Side-chain changes in a minibinder against a phasin protein

The surface this binder covers is mostly helical, with methionines, alanines and leucine lying among charged and polar side chains, and stretches of loop alongside. It belongs to a phasin protein from Sphingomonadales.

The target sequence: MLNERKRAAAPIAKSINEVEASLNATMKHMGELMSNIANARMAPGTRMPLTAGMDASEKLLDAATGVTQTYRTVVEAHADLAQDQADIGLKAVSWGDNHECPPMGDAEEQPAPQLRAV

The starting design, an 84-residue minibinder: SDEAKAKQAMRKAQRSLFAVMDAKLRKAEEGDSDDLEDLVKDAVEKAEKDLEDARKALRKVYTPGEAAFLVNLILKMFQAAINN

Backbone model:
């Protein structure tokens, strides 16, 4: 019975970790995209139209809030699943692979923006 | 709402960073002068203030890590403006 519960739980744990990894990768790509938009505008000889990148960047910031809220909800679901498994005797299972996909892991390691603004 | 205020603060900070880009491009095209150096300095100071205001507004709605991520998206544009 316990071994069958472990076998059923393993694919769930793998899938939720993959979802979290995909959201972290999306967050990273959004940062690269914002940087590339700014670099394209600043590049010599590429004089952009007045509105180039402004509206898109605003929409991308709105999308980023959505990704952030989605990631939070997935992490909360991950915690709920881990608690449910503990309740049925699957303590210390691979559910807690949070160290690999922390929320905003890159942001926590980066300096505060105001320290770098000058 | 606090979420709406945070989004508005982020947009304001981003628009201020576009203004820094425009000021630096103008200085590069017209050459250095005291007036253009002051224009760039004032634009940077405003962007720094708006960015800090956005950070504070985001902290009312988001965790520290989430707020840092969102501010860092805006900061990547600021870093590009400074580095050029």

Every structure and every verdict on binding here comes from prediction, with nothing measured.

The binder meets the target mainly through helices 1 and 3. We compare each candidate with the current lead, which at first is the starting design.

We begin with Gln14Leu, in helix 1. The glutamine lies against target Ser57 and Leu61 and hydrogen-bonds to the backbone of Glu58. This mutation is predicted to stabilize the complex greatly, and the candidate becomes the current lead. Leucine gives up the hydrogen bond and rests against all three residues, which suggests that the spot suits a nonpolar side chain.

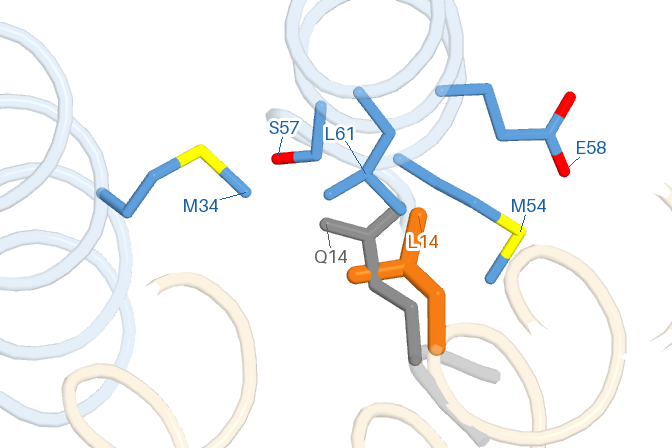
Gln14Leu near target Ser57, Glu58 and Leu61, with the old side chain gray, the new one orange and target residues blue. Each close-up shows one of several predicted models, with close polar atoms joined by dashes; the description keeps to bonds found in a majority of the models.

Next come Lys7Tyr and Glu66His. Lys7 touches target Thr65, while Glu66, in helix 3, touches Thr68 and forms a salt bridge with Arg72. The pair is expected to reduce affinity sharply. Tyrosine hydrogen-bonds to target Asp62, which loses its salt bridge to binder Arg11, and histidine meets target Arg72 without pairing charges. Either lost bridge could contribute.

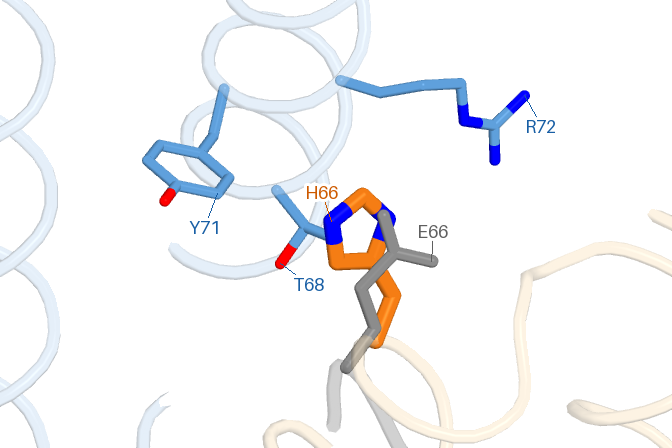
Glu66His beside target Thr68, Tyr71 and Arg72.

Now take Phe18Tyr with Leu73Ile. Phe18 covers target Arg41, Gly53, Met54 and Ser57, and Leu73 meets Met30, Met34 and Leu61. Predicted binding is about the same, so the current lead stays. Tyrosine adds hydrogen bonds to target Gly53 and Ser57, while isoleucine loses Leu61. The effects may cancel, or both may be small.

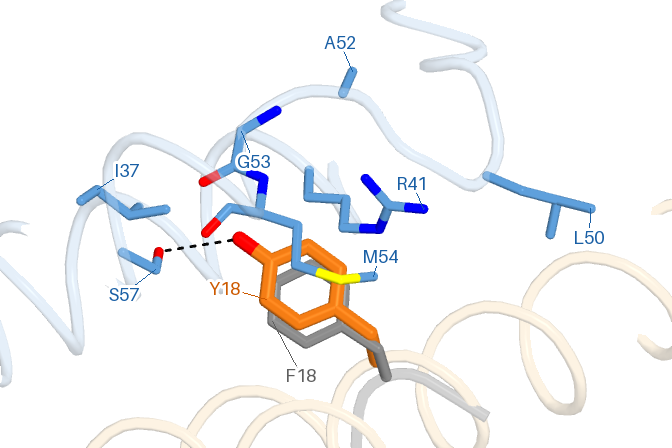
Phe18Tyr among target Arg41, Gly53, Met54 and Ser57.

Met21Phe and Met77Ile replace two methionines. The first touches target Ala38, Arg41 and Met42, the second Met34, Ile37, Ala38 and Ser57. By the model, this candidate is far less likely to bind. Phenylalanine loses target Arg41, and isoleucine loses Ile37 and Ser57. Flexible, unbranched chains may follow this surface more closely.

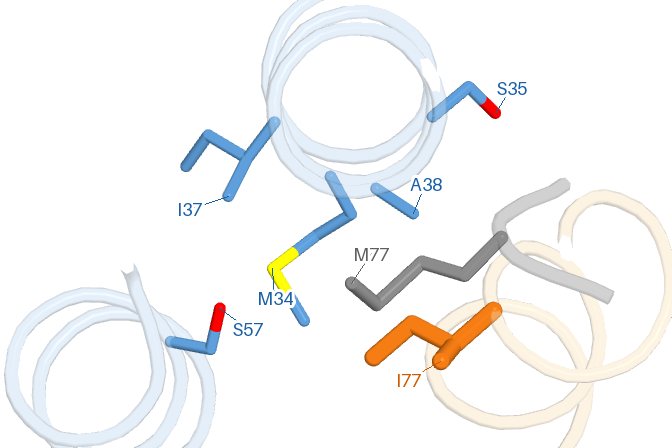
Met77Ile with target Met34, Ile37, Ala38 and Ser57.

Leu36Asp, in helix 2, and Thr63Gly, in a loop, alter residues with no lasting hold on the target. Expected affinity is essentially unchanged, and neither is kept. The replacements also stay clear of the target, which probably explains the indifference.

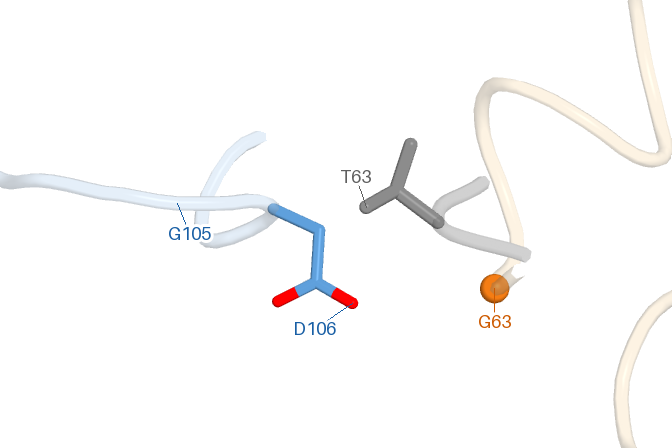
Thr63Gly with target Gly105 and Asp106.

In helix 3, we pair Pro64Gln with Leu70Phe. The proline has no regular partner, while Leu70 sits against target Ala64 and Thr65. Together they are predicted to weaken binding. Glutamine finds no partner either, and phenylalanine keeps both contacts and adds target Thr68, so the contacts do not explain the loss.

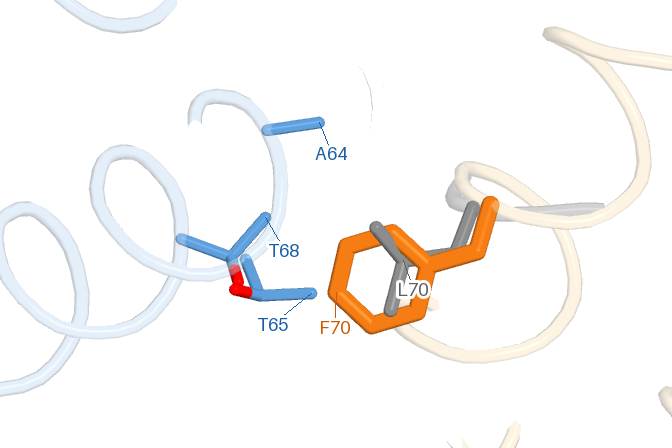
Leu70Phe beside target Ala64, Thr65 and Thr68.

Leu70Pro changes that same leucine, the neighbor of target Ala64 and Thr65, on its own. It is predicted to destabilize the complex. Proline only grazes the target, and since it lacks a backbone amide hydrogen, it may also disturb helix 3.

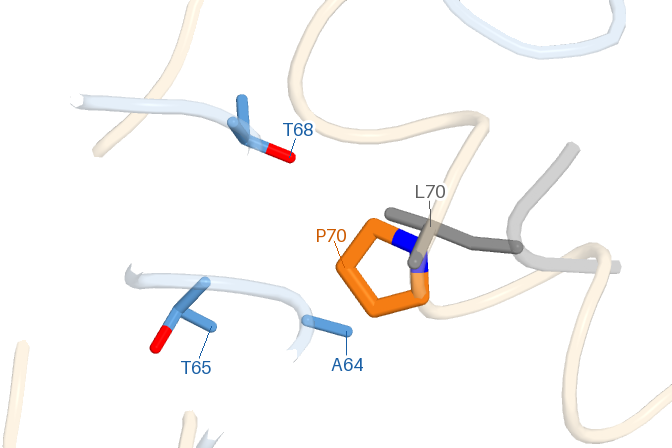
Leu70Pro beside target Ala64, Thr65 and Thr68.

Consider Leu14Tyr with Lys76Thr. Leu14 rests on target Ser57, Glu58 and Leu61, and Lys76 on Gly31. Expected affinity falls steeply. Tyrosine hydrogen-bonds to target Ser57 and threonine to Gln110, but binder Phe18 and Met21 both lose contacts. Perhaps the larger ring displaces its neighbors along helix 1, though the threonine may share the blame.

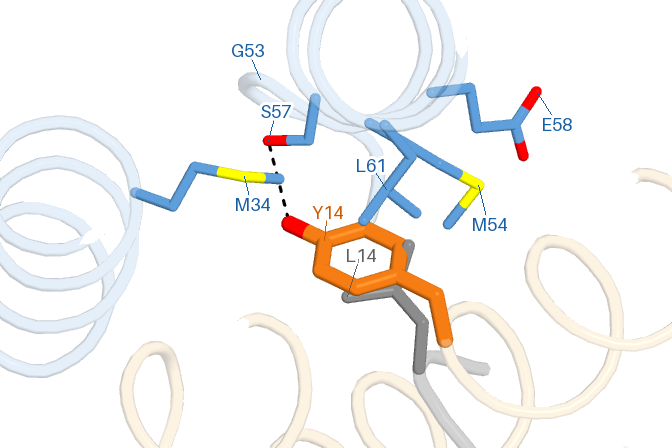
Leu14Tyr near target Ser57, Glu58 and Leu61.

Phe18Asp and Leu25Arg put charges into helix 1, where Phe18 spans target Arg41, Gly53, Met54 and Ser57 and Leu25 touches Met42. The model finds this candidate less likely to bind. Aspartate forms a salt bridge with target Arg41 but leaves Gly53 and Ser57, and arginine hydrogen-bonds to the target backbone. These polar links apparently cannot replace the nonpolar packing.

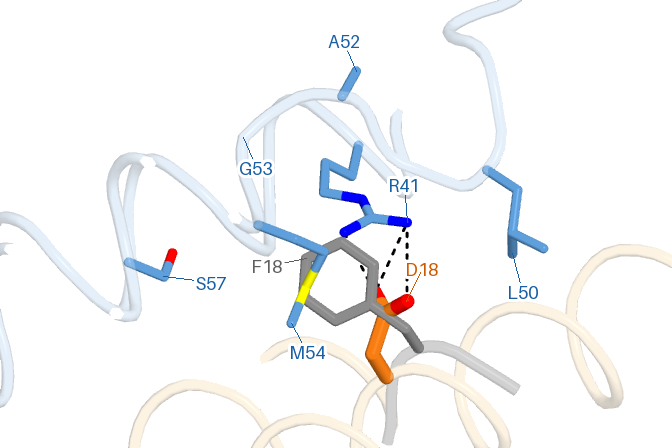
Phe18Asp among target Arg41, Gly53, Met54 and Ser57.

Back in helix 3, we have Glu66Arg and Leu70Thr. Glu66 pairs with target Arg72, and Leu70 lies on Ala64 and Thr65. The combination is predicted to weaken binding greatly. The salt bridge disappears, and threonine merely brushes the surface. Like charges in close quarters and thinner packing are both plausible causes.

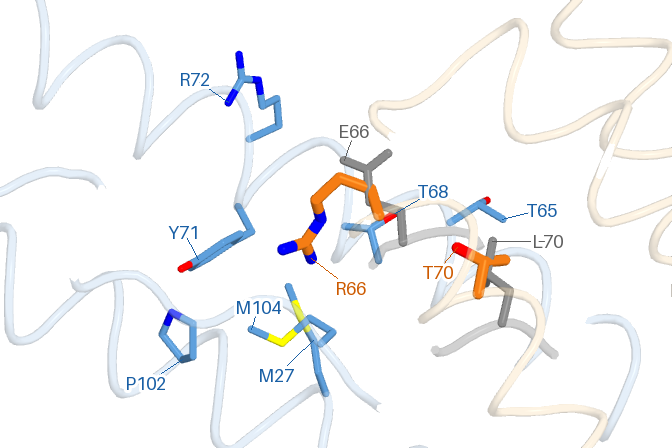
Glu66Arg and Leu70Thr with target Thr65, Thr68 and Arg72.

Another candidate joins Leu14Tyr to Phe18Ser. Both old residues touch target Ser57, with the leucine also on Glu58 and Leu61 and the phenylalanine on Arg41, Gly53 and Met54. The predicted complex is much less stable. Tyrosine reaches target Met54, but serine offers only a hydrogen bond to Arg41. A ring at binder position 14 seems no substitute for one at 18.

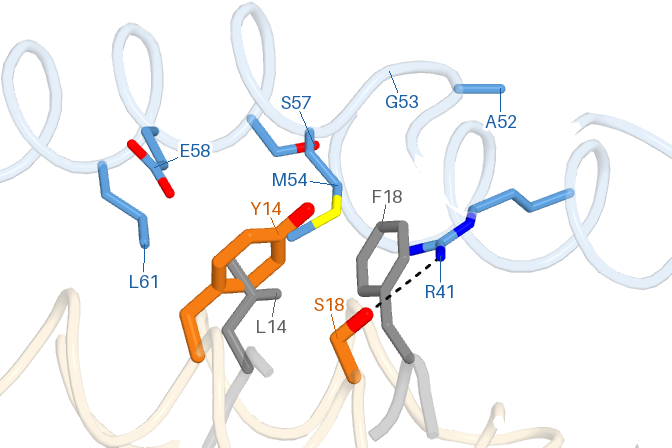
Leu14Tyr and Phe18Ser with target Arg41, Met54, Ser57 and Leu61.

We turn to Met77Phe and Ile82Met, in helix 3. Met77 touches target Met34, Ile37, Ala38 and Ser57, while Ile82 has no consistent partner. The pair is expected to enhance affinity, and both pass into the current lead. Phenylalanine keeps all but Ser57, and the new methionine reaches target Pro113 and Leu115. That added nonpolar contact may help, although neither mutation is tested alone.

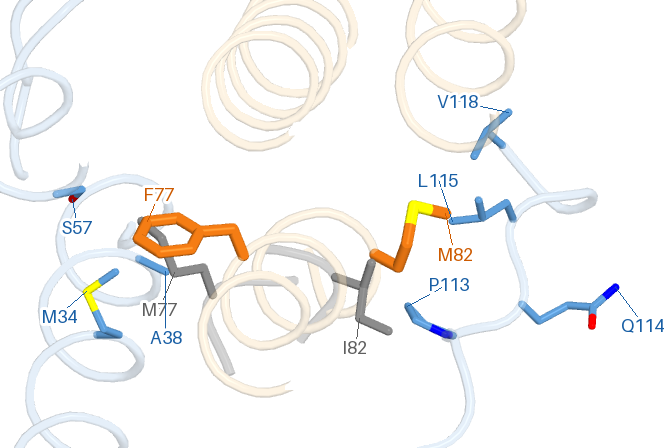
Met77Phe and Ile82Met with target Met34, Ala38, Pro113 and Leu115.

Leu14Val shortens the side chain lying across target Ser57, Glu58 and Leu61. It is predicted to weaken binding. Valine holds only Leu61, so being nonpolar is apparently not enough here without leucine's reach.

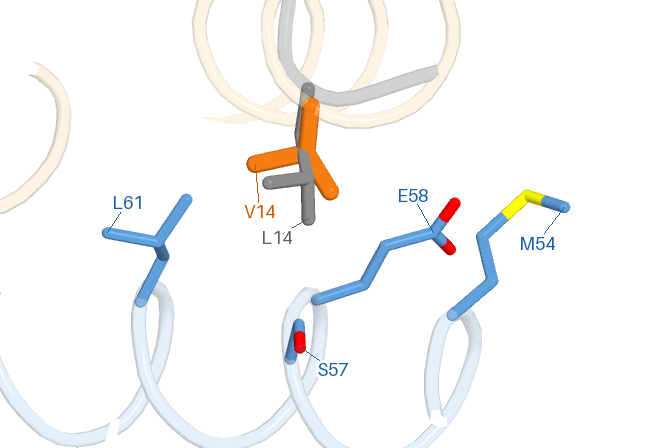
Leu14Val near target Ser57, Glu58 and Leu61.

Glu37Ile comes with Lys76Asp. Glu37, in helix 2, makes no sustained contact, while Lys76 now lies along target Gly31, Met34 and Ser35. This candidate is less likely to bind, by the model. Isoleucine stays off the target, and Asp76 trades the lysine's packing for hydrogen bonds to target Ser35 and Gln110. Lysine's long carbon chain may be what is missed.

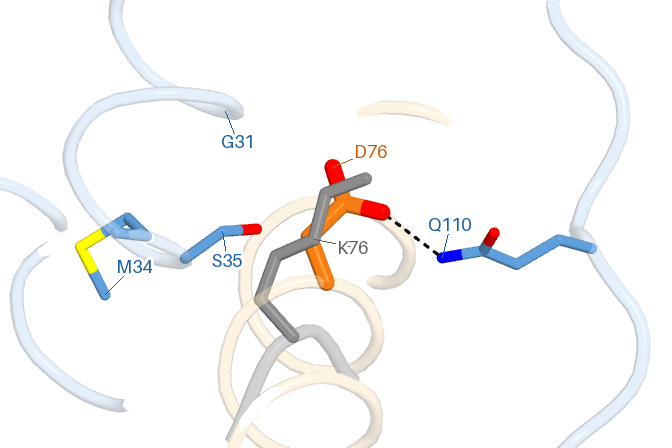
Lys76Asp with target Gly31, Met34, Ser35 and Gln110.

Met21Leu exchanges one nonpolar residue for another, where methionine currently touches target Arg41 and Met42. The swap is predicted to destabilize the complex severely. Leucine keeps only Met42. Phenylalanine here also loses Arg41, which suggests that methionine's slender shape lets it reach both.

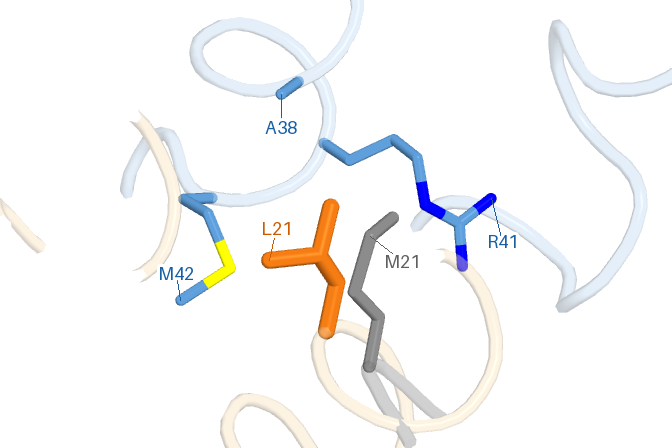
Met21Leu beside target Ala38, Arg41 and Met42.

Ala81Ile enlarges a helix 3 residue that just skims target Met42. Expected affinity hardly moves, and the current lead stands. Isoleucine makes only glancing contact with target Ala38 and Met42, so the extra bulk probably buries little.

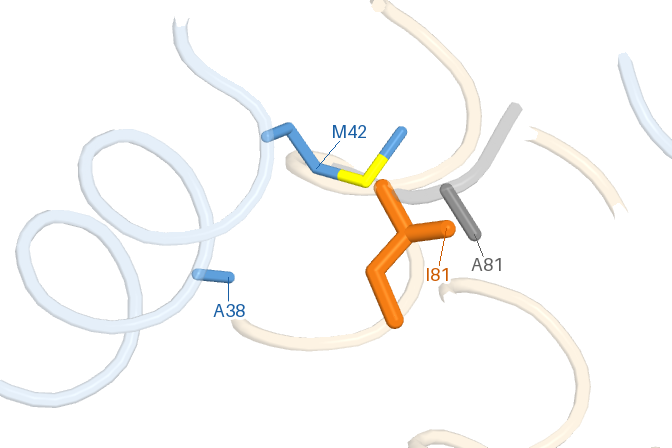
Ala81Ile near target Ala38 and Met42.

Now we combine Ile74Leu with Phe77Met, which restores the original methionine. Ile74 touches target Leu61, and Phe77 touches Met34, Ile37 and Ala38. These mutations are predicted to strengthen binding, and both are kept. Leucine still meets target Leu61, and methionine holds Met34 and Ile37. The contacts give no clear reason, though leucine generally suits a helix better than isoleucine does.

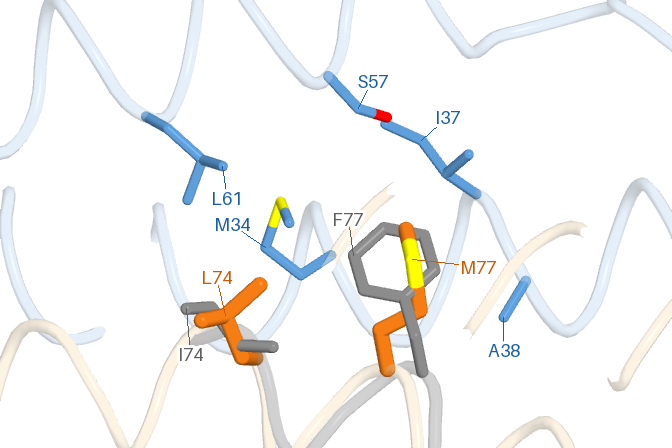
Ile74Leu and Phe77Met with target Met34, Ile37, Ala38 and Leu61.

That candidate is the best of the series: SDEAKAKQAMRKALRSLFAVMDAKLRKAEEGDSDDLEDLVKDAVEKAEKDLEDARKALRKVYTPGEAAFLVNLLLKMFQAAMNN

It differs from the start by Gln14Leu, Ile74Leu and Ile82Met. Its interface is modelled with confidence, and it is predicted to be far more likely to bind than the starting design.

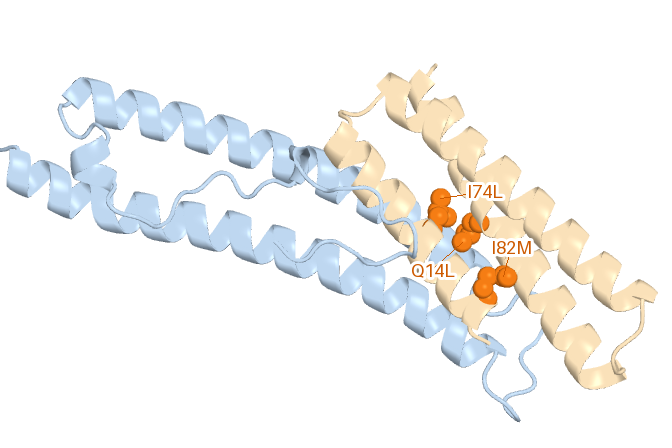
The final complex, with the target pale blue, the binder pale orange and side chains that differ from the start as orange spheres.

So what does this target want? On binder helix 1, the predictions favor nonpolar side chains of particular shapes: leucine at 14 against target Ser57, Glu58 and Leu61, an aromatic ring at 18 over Gly53 and Met54, and methionine at 21 across Arg41 and Met42. On helix 3, they favor leucine at 70 and, judging from paired mutations, glutamate at 66 facing target Arg72, leucine at 74, lysine at 76, methionine or phenylalanine at 77, and perhaps methionine at 82.

The predictions argue against valine or tyrosine at binder position 14, branched or ring side chains at 21, and proline at 70. They also disfavor candidates that break the salt bridge to target Arg72 or give up established packing for new polar contacts.